The target was a DUF4279 domain-containing protein from Stenotrophomonas.

Target sequence: MSKILLNISLRVWHPALPHDSISDRIGLPERFAHTAGDARTSPSGSPLDGVYEGTYVSMQMVRKKTVELGDEIESCYSIIEVHADFIKSIVDTGGKVEFYVSAFLKDLGGFELDSLLLKRLADTGIGFAIELYPEEA

Starting minibinder sequence: MTERERVMAVLNAMMRPAATDKDLAKLQGRKPDLEGHMRAILDYGEKNGVDPNDTAEMVTSYLN

Predicted complex (target, then binder):
């Protein structure tokens, strides 16, 4: 399949767990994070009204790498596979976990996720989200 | 104020109406129209040198 310029993050939502307990357990660097009940802040750190109703953490795994998407998702999964029971517990206690892919297309491209990989993601409770950014002429 | 600070201030200001519309839609039991907000925010960021993936992640963090 095509090689595509990709970013890949693991994104986690949870009603209560502290964001750093999630990122520390999985061992991935945070891009954006907040914990349920913390005061809301803008991306620049300015105070906002209210508190976060839930925990959110985006953890970067791949930044600007030109690869086959299916192969790279499989590689990302193998890195976090040792934490599969923890990830399942996030989902089982009301959370959500997904690989979030940003793909930067210069031309026609495609990717494939085979059935074994899809089963492993589903069994662990990991979703797949993709945003496609076509290049302007 | 630096150019970068101005760009980030504008992006943050554009996110506030999106958050307001999302909250209002929830109270009214309707689906929010966030697509137009997102497109405008991404367009502004890209025109001013902000990677659209970074902008999208900032919006996700802001709205959740």
């Amino acid at each position: 399949m095509s090689k595509i310029l990709l970013n890949i993050s693991l994104r986690v939502w949870h009603p209560a767990l502290p964001h750093d307990s999630i990122s520390d357990r999985i061992g991935l660097p945070e891009r954006f994070a907040h914990t349920a009940g913390d005061a809301r802040t803008s991306p620049s750190g300015s105070p906002l009204d209210g508190v976060y109703e839930g925990t959110y953490v985006s953890m970067q795994m791949v930044r600007k790498k030109t690869v086959e998407l299916g192969d790279e998702i499989e590689s990302c999964y193998s890195i976090i596979e040792v934490h599969a029971d923890f990830i399942k517990s996030i989902v089982d206690t009301g959370g959500k976990v997904e690989f979030y892919v940003s793909a930067f297309l210069k031309d026609l491209g495609g990717f494939e996720l085979d059935s074994l990989l899809l089963k492993r993601l589903a069994d662990t409770g990991i979703g797949f989200a993709i945003e496609l950014y076509p290049e302007e002429a | 104020m630096t150019e970068r600070e101005r760009v980030m201030a504008v992006l943050n200001a554009m996110m506030r109406p999106a958050a307001t519309d999302k909250d209002l839609a929830k109270l009214q039991g309707r689906k929010p129209d966030l697509e137009g907000h997102m497109r405008a925010i991404l367009d502004y960021g890209e025109k001013n040198g902000v990677d659209p993936n970074d902008t999208a992640e900032m919006v996700t963090s802001y709205l959740n």

All structures and outcomes described here were predicted by a structural model, and none was verified by measurement.

## Trial 1: T60I

T60I was predicted to make the binder less sticky toward the target than the starting design, which served as the first reference. Binder Thr60, in helix 3, had rested against target Tyr56. Isoleucine replaced its hydroxyl with a larger, nonpolar group, and the variant could not be placed reliably on the target. The site may have needed a small or polar side chain, and threonine was kept.

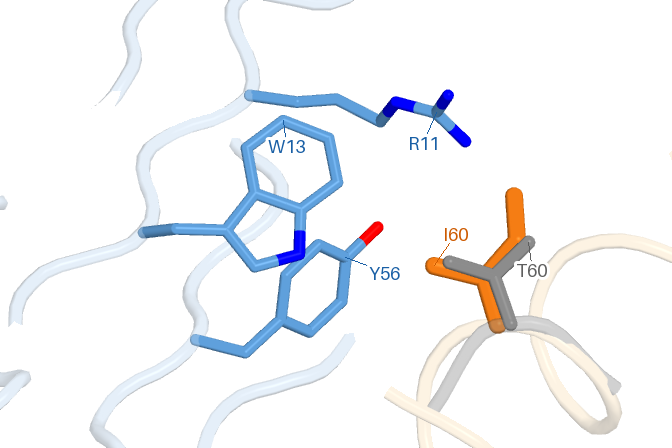
T60I laid onto the reference pose near target Arg11, Trp13 and Tyr56, with the old side chain gray, the new one orange and target residues blue. The close-ups each come from a single predicted structure, whose polar contacts are dashed; the description keeps to bonds found in a majority of the models.

## Trial 2: M15W/E57W

M15W/E57W yielded a binder expected to grip the target less firmly than the reference. Binder Met15, in helix 1, had only grazed target Pro43. Binder Glu57, in helix 3, had formed salt bridges with target Arg11 and Arg31, hydrogen-bonded to Tyr56 and Ser58, and lain against Phe32 and Tyr100. A bulky, neutral tryptophan seemed ill suited to that polar network, but the variant had no dependable pose and neither edit was isolated. Both were dropped.

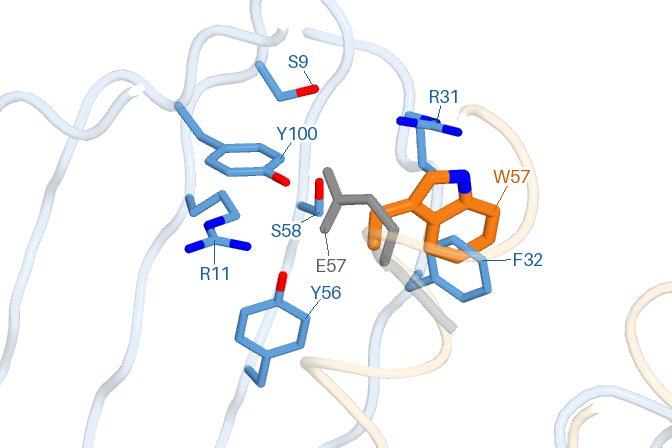
E57W laid onto the reference pose among target Arg11, Arg31, Phe32, Tyr56 and Ser58.

## Trial 3: M15L/E57D

M15L/E57D was expected to weaken binding. Both edits were conservative: leucine kept binder position 15 hydrophobic near target Pro43, and aspartate kept the negative charge at position 57 on a shorter side chain. Nevertheless, no trustworthy complex emerged, so contacts could not show which edit was responsible. The reference was unchanged.

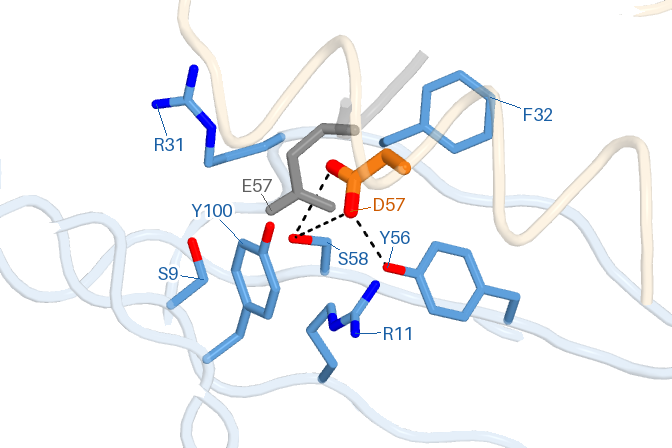
E57D with target Arg11, Arg31, Phe32, Tyr56 and Ser58.

## Trial 4: S61I

With S61I, predicted affinity stayed about level with the reference. Binder Ser61, in helix 3, had touched target Phe32 and Tyr56, and isoleucine also reached His34. Elsewhere, binder Asp51 gained a hydrogen bond to target Asn7, while binder Asn64 lost one to target Trp13. The aromatic patch apparently tolerated the larger side chain without net benefit, and serine remained.

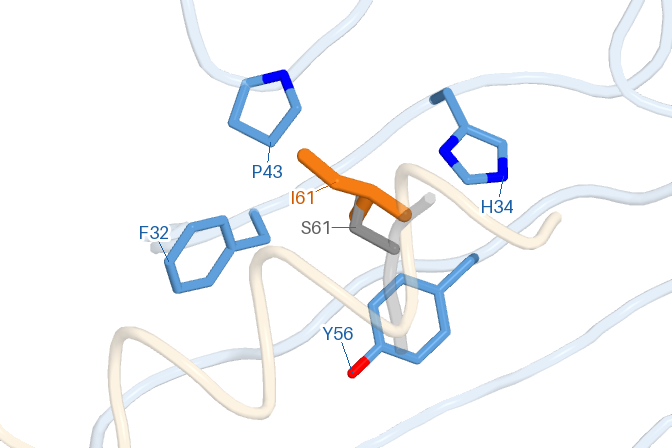
S61I beside target Phe32, His34, Pro43 and Tyr56.

## Trial 5: E57D

When the E57D variant was set against the reference, its computed binding was far superior. Aspartate preserved the hydrogen bonds to target Tyr56 and Ser58 and nestled against Phe32 and Tyr56, although it gave up the salt bridges to Arg11 and Arg31 and the contact with Tyr100. Binder helix 2 now engaged, with Leu42 meeting target Glu131 and Glu46 meeting target Tyr133. Binder Asp51 traded a salt bridge with target Lys64 for a hydrogen bond to Asn7, which binder Asn53 released.

Shortening the side chain by one methylene may have let the whole binder settle more favorably. The result also implicated M15L in the outcome of trial 3. The E57D variant became the reference.

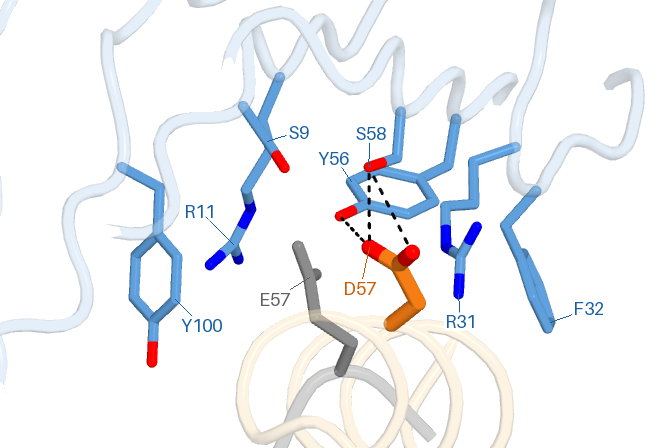
E57D among target Arg11, Arg31, Phe32, Tyr56, Ser58 and Tyr100.

## Trial 6: A56G

Applied to the reference, A56G strongly disfavored binding in the model. The methyl group of binder Ala56, in helix 3, had sat against target Tyr100. Glycine removes that group and tends to destabilize helices, either of which could explain why the variant found no well-defined position on the target. Alanine was retained.

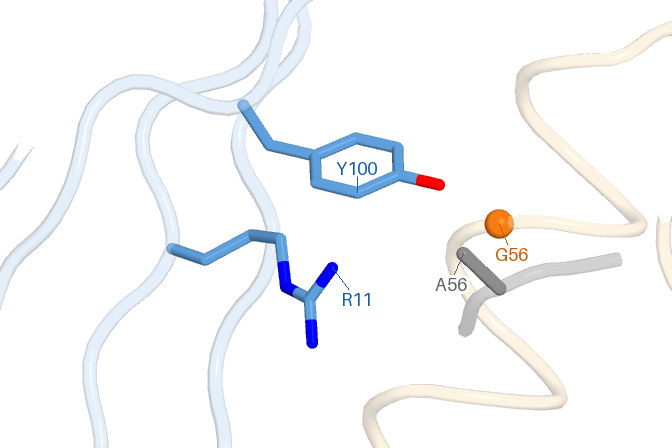
A56G laid onto the reference pose near target Arg11 and Tyr100.

## Trial 7: N53Y/A56R

N53Y/A56R rendered the modelled binder less sticky toward the target. Binder Asn53, in helix 3, had hydrogen-bonded to target Ser9 and Ser102. Tyrosine covered a broader patch and bonded to target Arg31 and Gln60 instead. Binder Arg56 stayed against target Tyr100 and added a salt bridge to Glu131.

Despite further gains along helix 3, binder Leu42 and Glu46 lost their contacts, and Asp51 lost its bond to target Asn7. The larger side chains may together have held helix 2 away, so that a richer local interface came at a cost to the overall fit. Neither edit was kept.

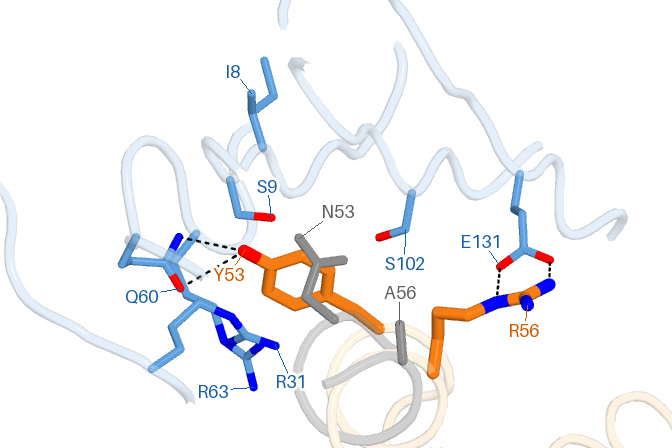
N53Y/A56R with target Ser9, Arg31, Gln60, Ser102 and Glu131.

## Trial 8: A56L

A56L yielded a binder predicted to grip the target far less firmly than the reference, and was discarded. Leucine offered more hydrophobic surface where alanine had met target Tyr100, yet the variant's placement was uncertain. Taken with the glycine variant and, less directly, the arginine variant, this suggested a tight space best filled by a small, helix-favoring residue.

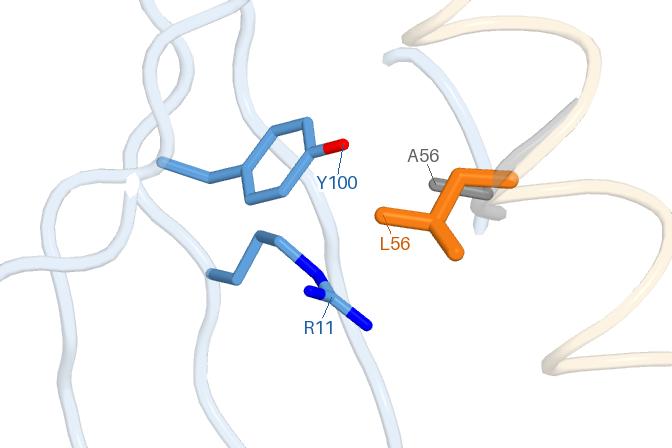
A56L beside target Arg11 and Tyr100.

## Trial 9: Y62E

Y62E was expected to weaken binding greatly. Binder Tyr62, near the end of helix 3, had leaned on Pro43 and Leu48 in a target loop and made a backbone hydrogen bond with target Arg40. The variant gave no reliable complex, plausibly because a charged carboxylate is a poor substitute for an aromatic ring against nonpolar side chains. Tyrosine stayed.

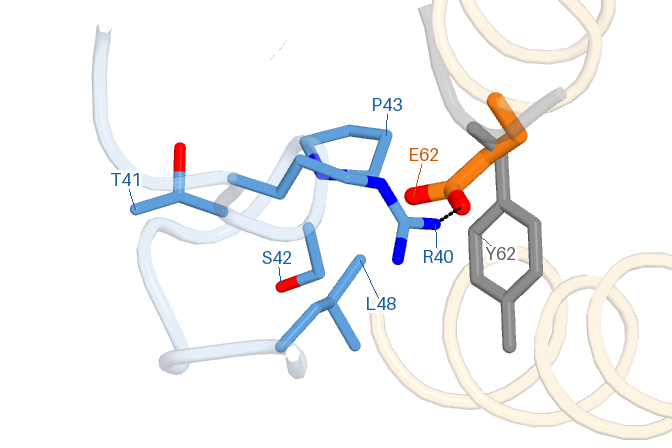
Y62E near target Arg40, Pro43 and Leu48.

## Trial 10: D43K

With D43K, predicted affinity improved over the reference. Binder Asp43, in helix 2, had made no persistent contact, whereas lysine formed a salt bridge with target Glu136. The longer, positive side chain probably complemented an acidic spot that aspartate could have repelled. D43K joined E57D in the reference.

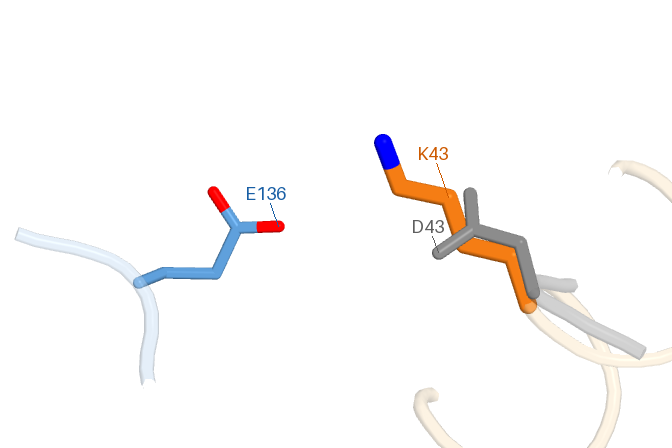
D43K with target Glu136.

## Trial 11: E46Y

Set against the reference, the E46Y variant was practically indistinguishable in computed binding. Binder Glu46, in helix 2, had touched target Tyr133, and tyrosine extended the contact to Phe104. A ring was chemically compatible with these aromatic neighbors, but the added contact brought no clear advantage, and the reference stood.

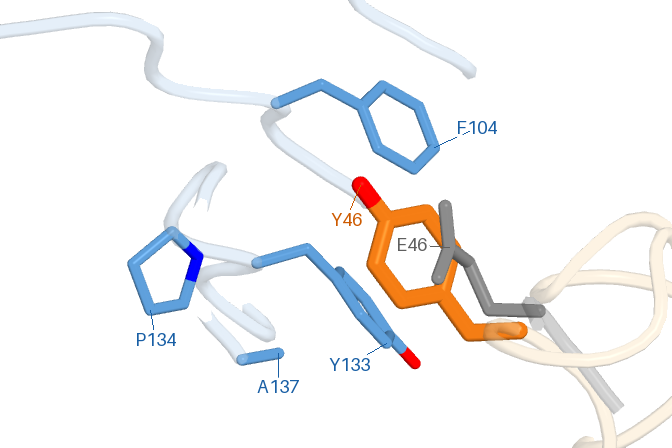
E46Y beside target Phe104, Tyr133, Pro134 and Ala137.

## Trial 12: N53E/T60I

Applied to the reference, N53E/T60I was predicted to disfavor binding heavily. Binder Glu53 kept the hydrogen bond to target Ser9 and gained a salt bridge with Arg31, but lost the bond to Ser102. In this reference, binder Thr60 had hydrogen-bonded to target Arg11 and contacted Trp13 and Tyr56, of which isoleucine retained only Tyr56. Binder Asp51 also exchanged its bond to target Asn7 for a salt bridge with Arg31.

The new charge pairs apparently could not replace the lost interactions. T60I had fared poorly in trial 1, but its share of this larger loss was unknown. Both edits were dropped.

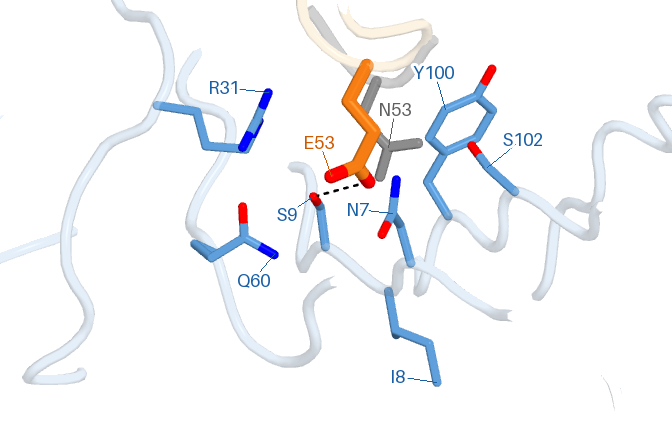
N53E among target Asn7, Ser9, Arg31, Tyr100 and Ser102.

## Trial 13: N12I/E46Y

N12I/E46Y was predicted to make the binder stickier toward the target. Binder Asn12, in helix 1, had merely brushed target Ser42 and Pro43, whereas isoleucine settled against Pro43 and Ser44. Binder Tyr46 again met target Phe104 and Tyr133, and binder Lys47 came to lie along target Glu136.

Since E46Y alone had changed little on the same reference, the gain probably depended on N12I, whose nonpolar side chain suited the proline ring. Whether it also needed the tyrosine was not tested. Both edits entered the reference.

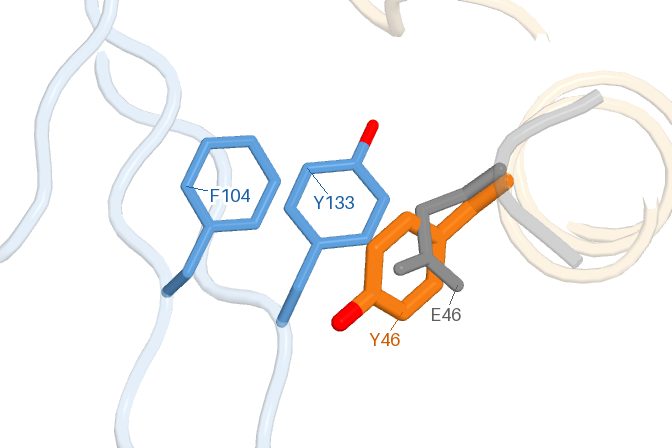
E46Y with target Phe104 and Tyr133.

## Trial 14: D57I

D57I yielded a binder expected to grip the target much less firmly than the reference. Binder Asp57 had hydrogen-bonded to target Tyr56 and Ser58, which an isoleucine side chain cannot do, and the variant could not be positioned with confidence. Together with the earlier variants, this suggested that the site needed polarity as well as compactness. Aspartate was retained.

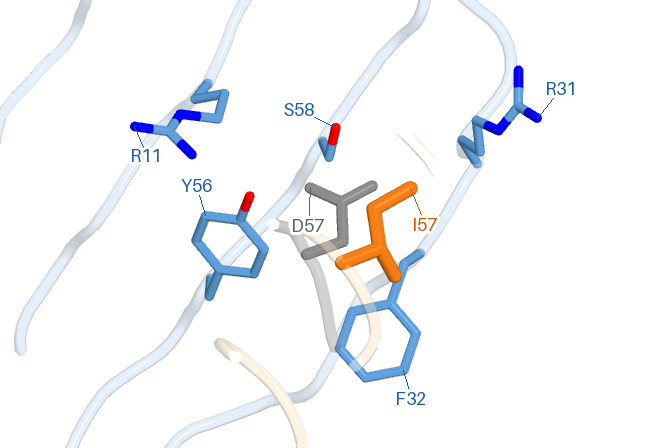
D57I among target Arg11, Arg31, Phe32, Tyr56 and Ser58.

## Trial 15: L42D

L42D was expected to weaken binding sharply. Binder Leu42, in helix 2, had lain against target Glu131. Aspartate would have removed nonpolar surface and brought like charges together, although the lack of a dependable structure left that explanation tentative. The edit was rejected.

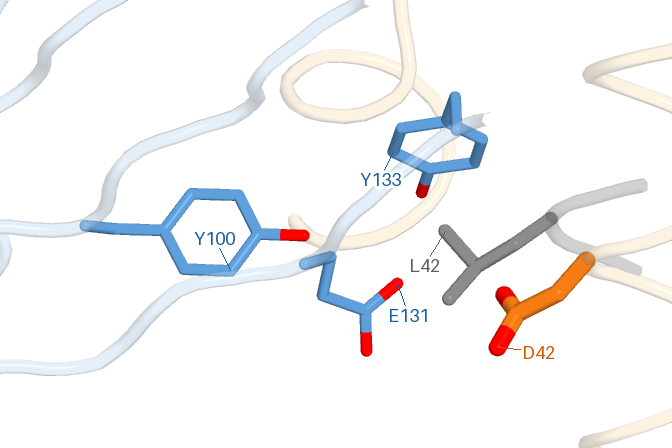
L42D near target Tyr100, Glu131 and Tyr133.

## Trial 16: D51S/Y62I

Compared with the reference, the D51S/Y62I variant was far inferior in computed binding. Binder Asp51, in the loop before helix 3, had a hydrogen bond to target Asn7 and a salt bridge with Arg63, whereas serine scarcely reached Asn7. Binder Ile62 preserved the backbone bond with target Arg40 and the contact with Pro43 but missed Leu48. Binder Lys47 also lost its packing against target Glu136, and binder Ser61 its hydrogen bond to target His34. Either edit could have driven the decline, and neither was kept.

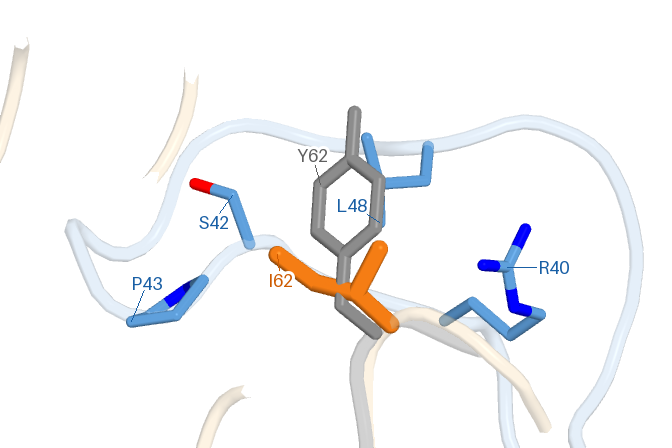
Y62I beside target Arg40, Ser42, Pro43 and Leu48.

## The final design

The best design carried N12I/D43K/E46Y/E57D. Its interface was modelled with confidence, and its predicted binding was far better than that of the start.

Final sequence: MTERERVMAVLIAMMRPAATDKDLAKLQGRKPDLEGHMRAILKYGYKNGVDPNDTADMVTSYLN

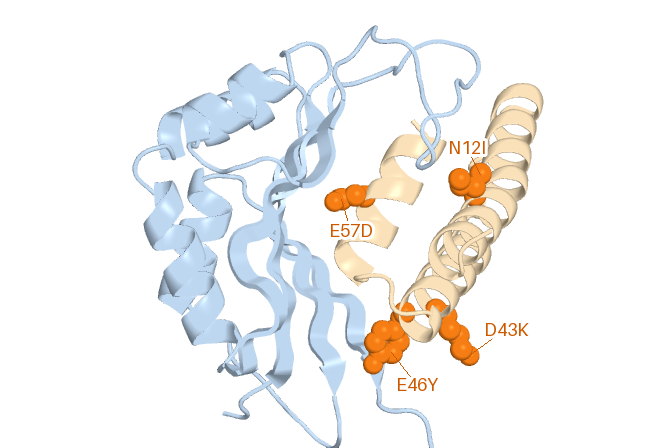
The whole final complex, with the target pale blue, the binder pale orange and the side chains that differ from the start as orange spheres.

The predictions favored a binder that laid helix 3 across the target's strands with compact side chains. The clearest preferences were for aspartate at binder position 57, bonding to target Tyr56 and Ser58, and alanine at 56, against target Tyr100. Binder Asn53 and Thr60 supplied hydrogen bonds, as did Asp51 in the preceding loop, although positions 51 and 53 were varied only in paired edits. Position 61 accepted serine or isoleucine.

Around this core, the predictions favored nonpolar surface against the target's Pro43 loop, provided by binder Tyr62 and Ile12. On helix 2, they favored leucine at 42, accepted tyrosine at 46, and rewarded positive charge near the target's acidic residues. In the final model, binder Arg39 paired with target Glu131, and binder Lys47, rather than Lys43, paired with target Glu136, so the region's overall charge may have mattered more than any single pair.

The predictions argued against glycine or bulk at binder position 56, hydrophobic replacements at 57 and 60, acidic residues at 42 and 62, and probably leucine in place of Met15. Extra contacts at the center were not favored when they came with the loss of those made by helix 2.